Biochemist: Which surface does the binder cover? The target is an OsmC family peroxiredoxin from Armatimonadota, possibly just one domain of it.

Target sequence: MSEEKHVFTVESIWTGDSDGEGTLSCEGRYTDYARPAQLGGPEGKSNPEELLVNAVVSCYSITLAILAERKRLPLERFEVTAEGDVVRQPDKSLKFTAIRLKPRLHLTDASEEIGAKALEAAVKAEDYCLISKALHGNVEITVEPVLAS

Starting binder: SQRHKDEHIRRVVRAQRRYLNRVLASGLPPERVFRKLMTLLRQAEALRELMGEYGIRPPQIVREFEEVYRDVVAAVAEWRRRAEEEERRRQ

Co-folded model of the target and the binder:
């Protein structure tokens, strides 16, 4: 039998030359993007760097939500912030080296045992994220979960 | 859907307007401004073709595109002249 395959399609239309900007379209969702402003691009646009971080954060958040339900954790809500590192190399090229995921977990039952299980699950969720797997060996992804007071 | 195509095209038209404004405000030498404007002109012509293929009909989008296109054409003519003037001074 043929393998199960899912295709995700995005269109981009570019405007200008090397200092231009693009417009992404994905099934009625739109993003304007260019080079990051901090790397010389125009202000007020998205950029490939934050789009990659967004992909990791969204995949992680979905995975954490599923895992928490499967483990029956009393997780009332959570927020995720993240940072991604782009580092100038000695040969002057830029490298995307790391992403740090920082989930903040709000539990309805904050017993020491339940808190520890929640933190363990938050770390484990990254292992199941397909986007993180696609970056394996190239971008270091770490998870730094905390329990909300 | 046609609404999705219409909205995507509207965003591209606005991106062309923004880029035109950036090039005109760039302070670059006239020859470089002219080359960037020529690139934008070819892209606007391609966008017109895409609008036909997509069946773009909303009058607001079409008018906005035509206004941008007209301004790009005018800018190309002006900056061609300026680039030619600068080249003559260097002779």
């Amino acid at each position: 039998m043929s393998e199960e395959k899912h295709v995700f399609t995005v269109e981009s239309i570019w405007t200008g030359d090397s200092d231009g900007e693009g417009t992404l379209s994905c099934e009625g969702r739109y993003t304007d993007y260019a080079r990051p402003a901090q790397l010389g691009g125009p202000e007020g646009k998205s950029n490939p760097e934050e789009l990659l971080v967004n992909a990791v954060v969204s995949c992680y958040s979905i995975t954490l939500a599923i895992l928490a339900e499967r483990k029956r954790l009393p997780l009332e809500r959570f927020e995720v912030t993240a940072e991604g590192d782009v580092v100038r190399q000695p040969d002057k090229s830029l490298k995307f080296t790391a992403i740090r995921l920082k989930p903040r977990l709000h539990l309805t039952d904050a017993s020491e045992e339940i808190g520890a299980k929640a933190l363990e699950a938050a770390v484990k969720a990254e292992d199941y994220c397909l986007i993180s797997k696609a970056l394996h060996g190239n971008v270091e992804i770490t998870v730094e979960p905390v329990l909300a007071s | 859907s046609q609404r999705h195509k219409d909205e995507h095209i509207r965003r591209v038209v606005r991106a062309q307007r923004r880029y035109l404004n950036r090039v005109l405000a760039s302070g670059l030498p006239p020859e470089r401004v002219f080359r960037k404007l020529m690139t934008l002109l070819r892209q606007a012509e391609a966008l017109r073709e895409l609008m036909g293929e997509y069946g773009i009909r909303p009058p607001q989008i079409v008018r906005e595109f035509e206004e941008v296109y007209r301004d790009v054409v005018a800018a190309v003519a002006e900056w061609r002249r300026r680039a030619e003037e600068e080249e003559r001074r260097r002779q």

Structural biologist: It covers a stretch of beta strands and their adjoining loops. The target's strands present Glu11, Ile13, Thr15, Glu21, Thr23, Ser25, Tyr30 and Asp32, and one loop carries Gly16, Asp17, Asp19 and Gly20. The binder lays its first helix across this surface, with further contacts from its second. All the structures and binding effects we discuss come from computation rather than measurement.

Biochemist: What happens with leucine in place of Lys36, on the binder's second helix?

Structural biologist: Computed binding goes down sharply. Lys36 forms salt bridges with the target's Asp17 and Asp19, and uncharged leucine can form neither. The mutant has no reliable docked position, which suggests that this charge pairing helps anchor the binder.

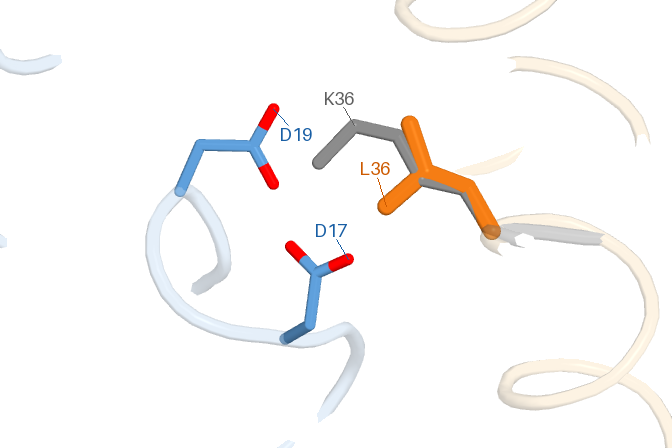
Leucine in place of Lys36, overlaid on the earlier pose near target Asp17 and Asp19, with the old side chain gray, the new one orange and target residues blue. The close-ups each come from a single predicted structure, whose polar contacts are dashed; the discussion ignores those that don't recur across predictions.

Biochemist: And aspartate in place of Glu7, on the first helix?

Structural biologist: The prediction is about level with the starting design. Both side chains rest against the target's Tyr30, so that contact seems to tolerate being one carbon shorter. We keep glutamate.

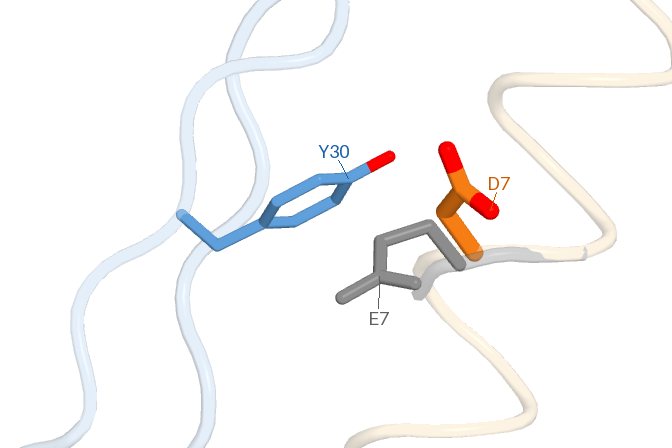
Aspartate in place of Glu7, beside target Tyr30.

Biochemist: What about glutamine in place of Arg18, further along that helix?

Structural biologist: Computed binding hardly moves. Arginine makes salt bridges with the target's Glu21 and Asp32, but also lies near its positive Lys45. Glutamine gives up the bridges and hydrogen bonds to Lys45 instead. Lost attraction and relieved repulsion may roughly cancel, and Arg18 stays.

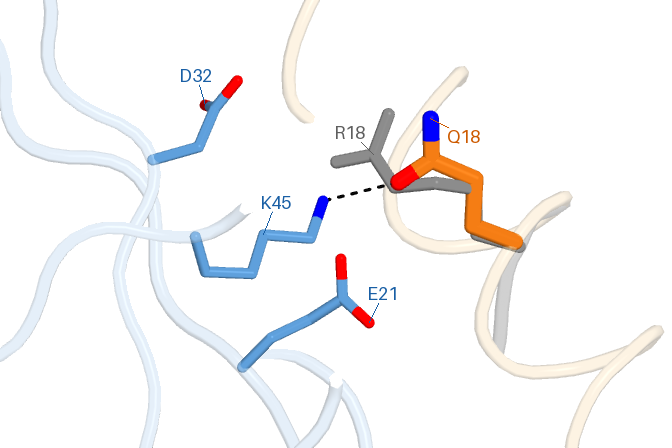
Glutamine in place of Arg18, with target Glu21, Asp32 and Lys45.

Biochemist: Suppose the first helix has glutamate in place of Gln16.

Structural biologist: The modelled interaction is essentially unchanged. The two residues have nearly the same shape, and both lie against the target's Thr15. The binder's Arg18 also picks up packing against target Glu21, without evident benefit, so the substitution is left out.

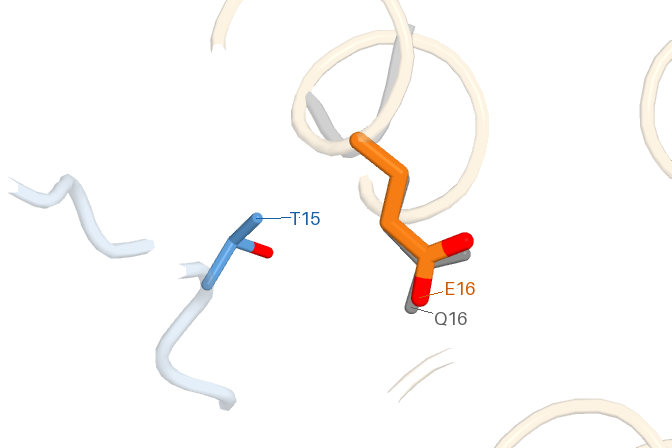
Glutamate in place of Gln16, next to target Thr15.

Biochemist: How does threonine in place of the binder's Tyr19 fare?

Structural biologist: It comes out far behind in the prediction. This first-helix tyrosine lies over the target's Thr15, Gly16, Asp19 and Gly20, and hydrogen bonds to Asp17 and Asp19. Threonine has a hydroxyl too, but probably lacks the reach to do either job. Where the mutant would sit is uncertain.

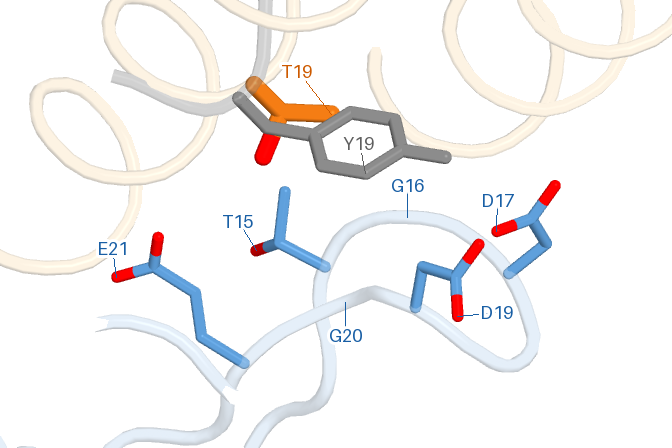
Threonine in place of Tyr19, with target Thr15, Gly16, Asp17, Asp19, Gly20 and Glu21.

Biochemist: On the second helix, what does proline in place of Lys36 do?

Structural biologist: The modelled interaction gets much weaker, and no dependable complex emerges. Proline cannot pair with the target's Asp17 and Asp19, and it may distort the helix. Since helix-friendly leucine also fares badly, the missing charge is the simplest shared explanation.

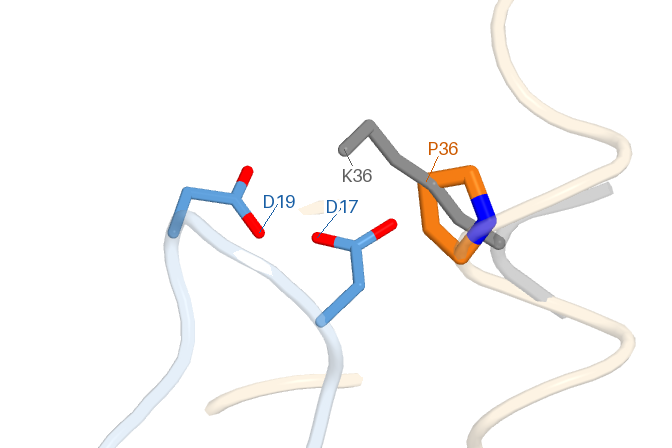
Proline in place of Lys36, overlaid on the earlier pose near target Asp17 and Asp19.

Biochemist: And glutamate in place of Tyr54, later in that helix?

Structural biologist: It roughly ties with the starting design by the score. Tyrosine hydrogen bonds to the target's Glu11, whereas glutamate makes no lasting contact with the target. That hydrogen bond appears to contribute little, though nothing is gained by dropping it.

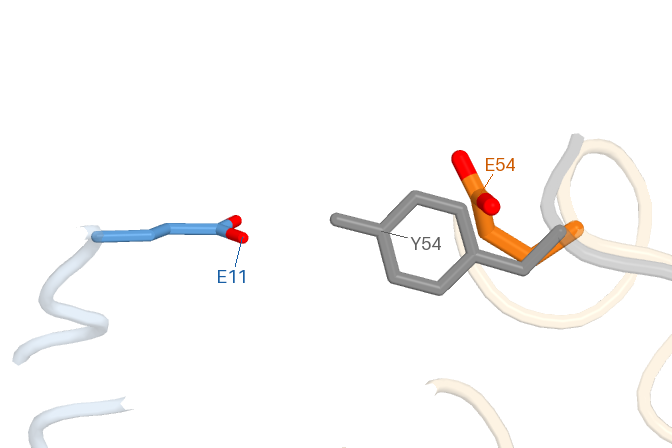
Glutamate in place of Tyr54, with target Glu11.

Biochemist: What if it is histidine in place of Tyr54?

Structural biologist: Computed binding holds steady. The smaller ring also loses the bond to target Glu11 and finds no stable partner, supporting the idea that tyrosine is dispensable here. Neither replacement is adopted.

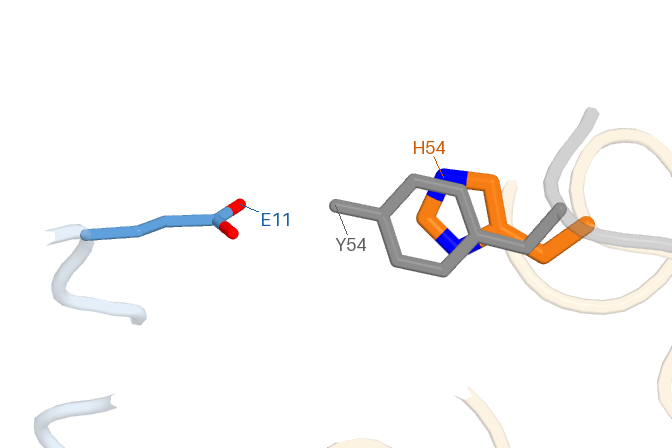
Histidine in place of Tyr54, with target Glu11.

Biochemist: What comes of aspartate in place of the binder's Tyr19?

Structural biologist: That mutant is greatly inferior by the score, and its placement cannot be trusted. It removes the ring that covers the target's loop and puts a negative charge where tyrosine bonds to target Asp17 and Asp19. Repulsion could add to the loss, although neutral threonine shows that a large drop can occur without it.

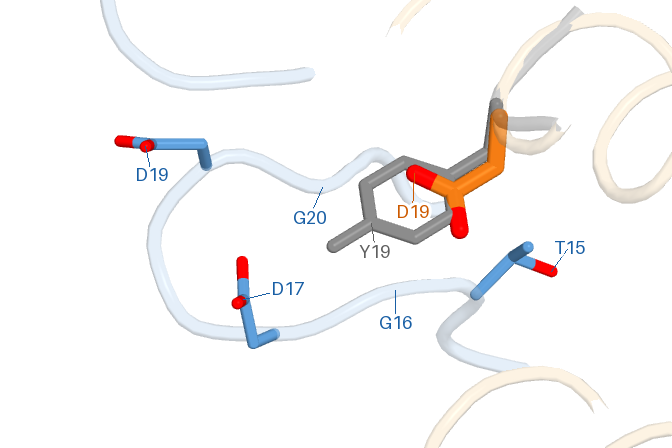
Aspartate in place of Tyr19, with target Thr15, Gly16, Asp17, Asp19 and Gly20.

Biochemist: How about lysine in place of Leu40, on the second helix?

Structural biologist: Computed binding goes down, and the mutant has no well-defined docking position. Leucine only grazes the target's Thr15, so direct contacts don't explain this. Perhaps it supports the binder's own packing, or a charge is awkward there.

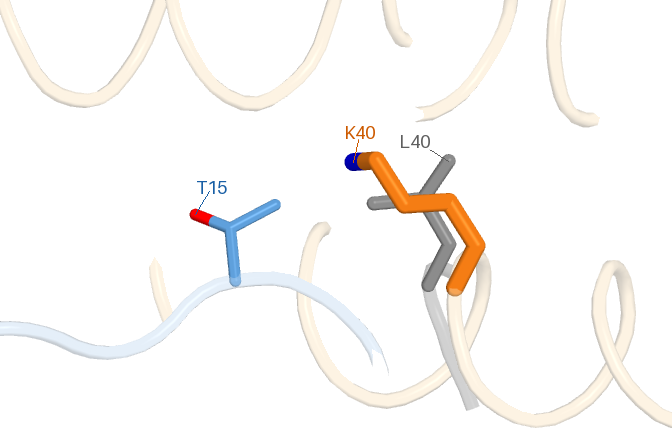
Lysine in place of Leu40, near target Thr15.

Biochemist: And phenylalanine in place of the binder's Tyr19?

Structural biologist: The modelled interaction gets far weaker, with no convincing bound arrangement. Phenylalanine keeps the ring and lacks only the hydroxyl, so the hydrogen bonds to target Asp17 and Asp19 look crucial. Taken with threonine and aspartate, this suggests the site needs a hydrogen bond donor held out at tyrosine's reach.

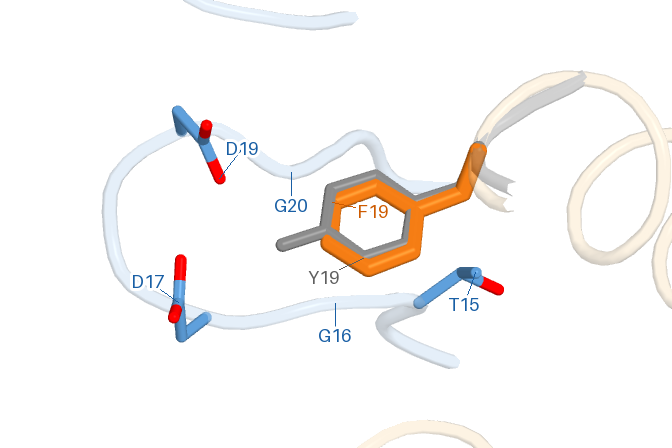
Phenylalanine in place of Tyr19, overlaid on the earlier pose with target Thr15, Gly16, Asp17, Asp19 and Gly20.

Biochemist: What does glutamine in place of the binder's Glu7 give?

Structural biologist: No appreciable change in the prediction. Glutamine leans on the target's Tyr30 just as glutamate and aspartate do, so the charge seems unimportant to this contact. Glu7 remains.

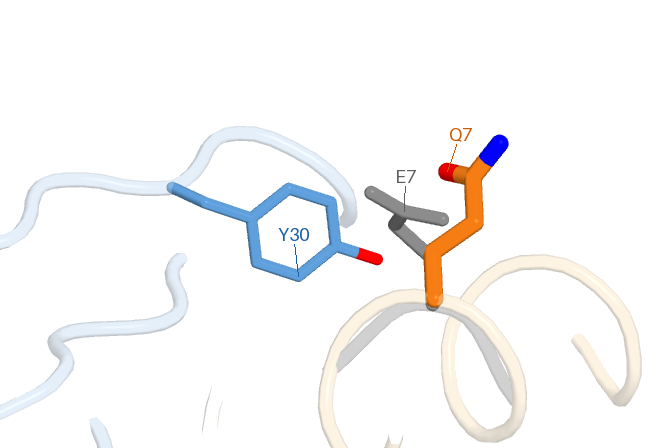
Glutamine in place of Glu7, beside target Tyr30.

Biochemist: Take leucine in place of Arg11, one helical turn along.

Structural biologist: Computed binding stays about the same. Leucine preserves arginine's packing against the target's Thr23 and Tyr30 but loses its salt bridge to Asp32. Either the bridge adds little or hydrophobic contact compensates. The starting sequence is still the best design so far.

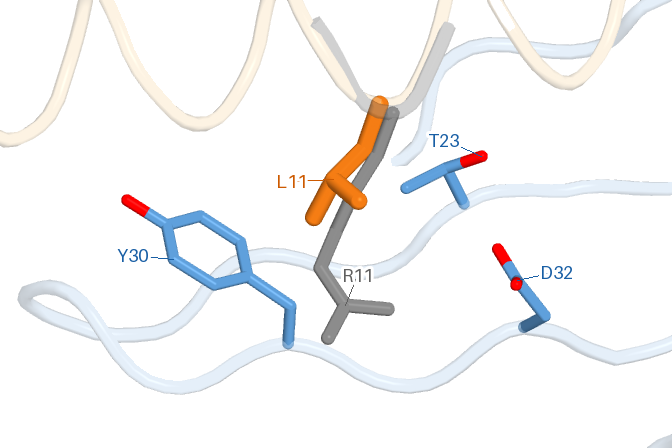
Leucine in place of Arg11, with target Thr23, Tyr30 and Asp32.

Biochemist: What about asparagine in place of Gln43, on the second helix?

Structural biologist: It comes out ahead in the prediction. Glutamine packs against the target's Thr15 and Gly16 and hydrogen bonds to the Gly16 backbone. Asparagine sheds the packing but keeps the bond, while the binder's Thr39 gains contact with Gly16. The shorter amide may let the helix settle closer to the loop. This becomes the best design so far.

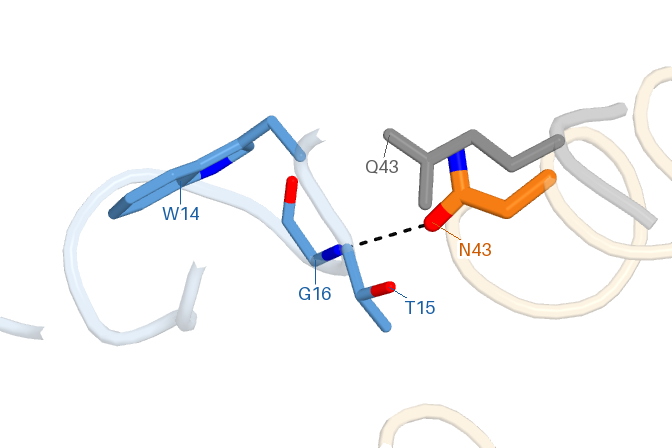
Asparagine in place of Gln43, with target Trp14, Thr15 and Gly16.

Biochemist: With Asn43 retained, what does arginine in place of the binder's Tyr54 do?

Structural biologist: The modelled interaction gets stronger. The hydrogen bond to target Glu11 gives way to a salt bridge. A long, positive side chain plausibly suits that carboxylate, offering an attraction that tyrosine, glutamate and usually neutral histidine lack. Arg54 joins Asn43 in the best design so far.

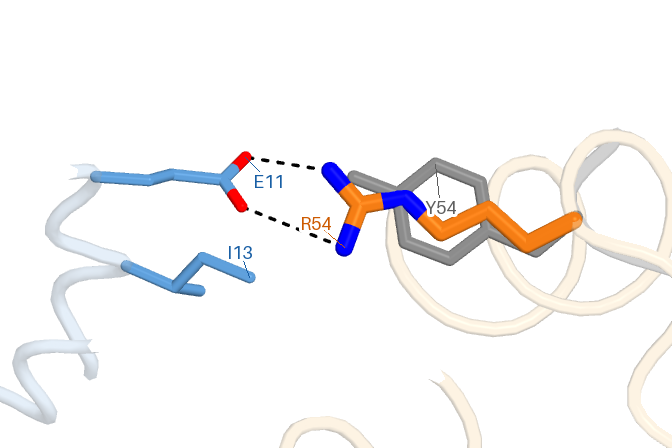
Arginine in place of Tyr54, with target Glu11 and Ile13.

Biochemist: On that background, how does tryptophan in place of the binder's Arg18 compare?

Structural biologist: The two are about even by the score. Tryptophan trades the salt bridges with target Glu21 and Asp32 for broad packing on Gly20, Glu21, Pro42 and Lys45, and removes the like charge beside Lys45. However, the binder's Arg22 loses its salt bridge to Glu21 and its contact with Pro42. Gains and losses seem to balance, so Arg18 is kept.

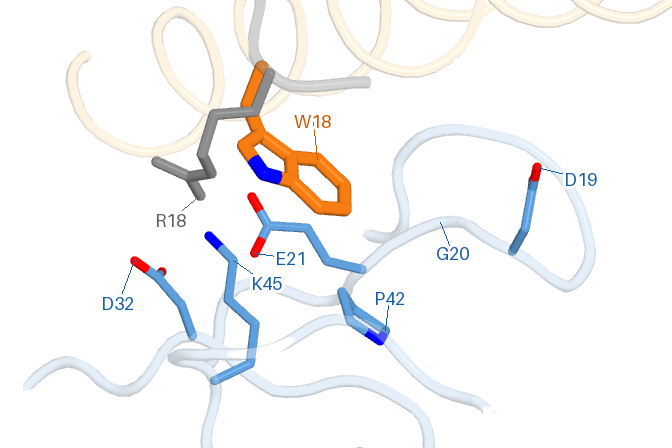
Tryptophan in place of Arg18, with target Asp19, Gly20, Glu21, Asp32, Pro42 and Lys45.

Biochemist: And threonine in place of the binder's Asn43?

Structural biologist: It is inferior by the score to the best design so far. Threonine merely brushes the target's Trp14, Thr15 and Gly16, and the hydrogen bond to the Gly16 backbone disappears. The binder's Thr39 gains contact with target Asp17, apparently too little to compensate. A shorter side chain seems useful only if it keeps that bond, so Asn43 stays.

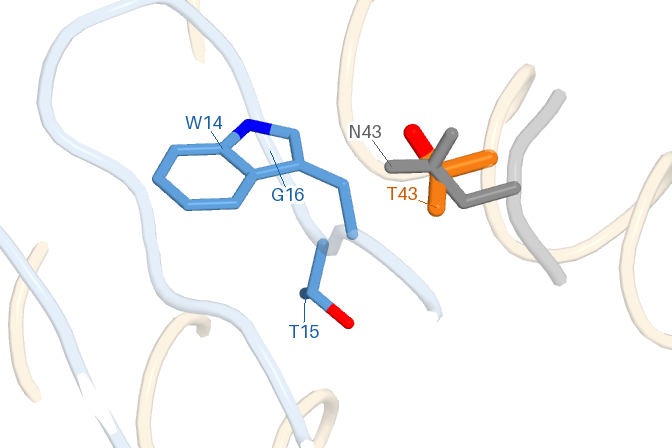
Threonine in place of Asn43, with target Trp14, Thr15 and Gly16.

Biochemist: What happens with phenylalanine in place of His8, on the first helix?

Structural biologist: Computed binding goes up. Both rings sit against the target's Glu11, Ile13, Thr23, Ser25 and Tyr30. Phenylalanine forfeits histidine's hydrogen bond to the Thr23 backbone, and the binder's Arg11 loses its packing on Thr23. A larger, nonpolar ring probably suits the patch around Ile13 and Tyr30 well enough to outweigh both losses. Phe8 is carried forward.

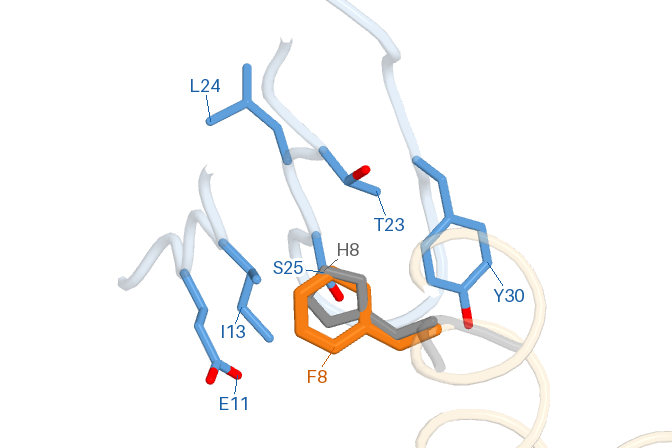
Phenylalanine in place of His8, with target Glu11, Ile13, Thr23, Leu24, Ser25 and Tyr30.

Biochemist: So which design is best overall?

Structural biologist: The one combining Phe8, Asn43 and Arg54. It comes out far ahead of the start in the prediction, and its interface is modelled with confidence.

Final binder: SQRHKDEFIRRVVRAQRRYLNRVLASGLPPERVFRKLMTLLRNAEALRELMGERGIRPPQIVREFEEVYRDVVAAVAEWRRRAEEEERRRQ

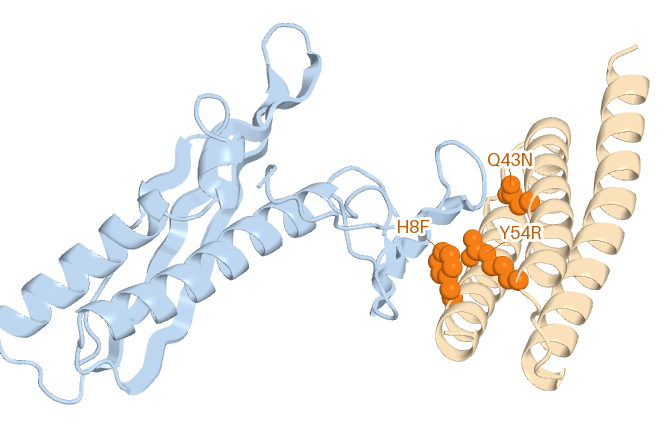
The whole final complex, with the target pale blue, the binder pale orange and the side chains that differ from the start as orange spheres.

Biochemist: What does this target want from a binder?

Structural biologist: Above all, the predictions favor satisfying the target's Asp17 and Asp19, with tyrosine at binder position 19 and a positive lysine at 36. They also favor a short amide at 43 to bond to the target's Gly16 backbone, a nonpolar aromatic ring at 8 over the target's Ile13 and Tyr30, and arginine at 54 to pair with its Glu11.

Binder positions 7, 11, 16 and 18 tolerate the substitutions tried, so not every salt bridge appears equally valuable. The predictions argue against removing the hydroxyl or ring of Tyr19, losing the charge of Lys36, or putting threonine at 43 or lysine at 40.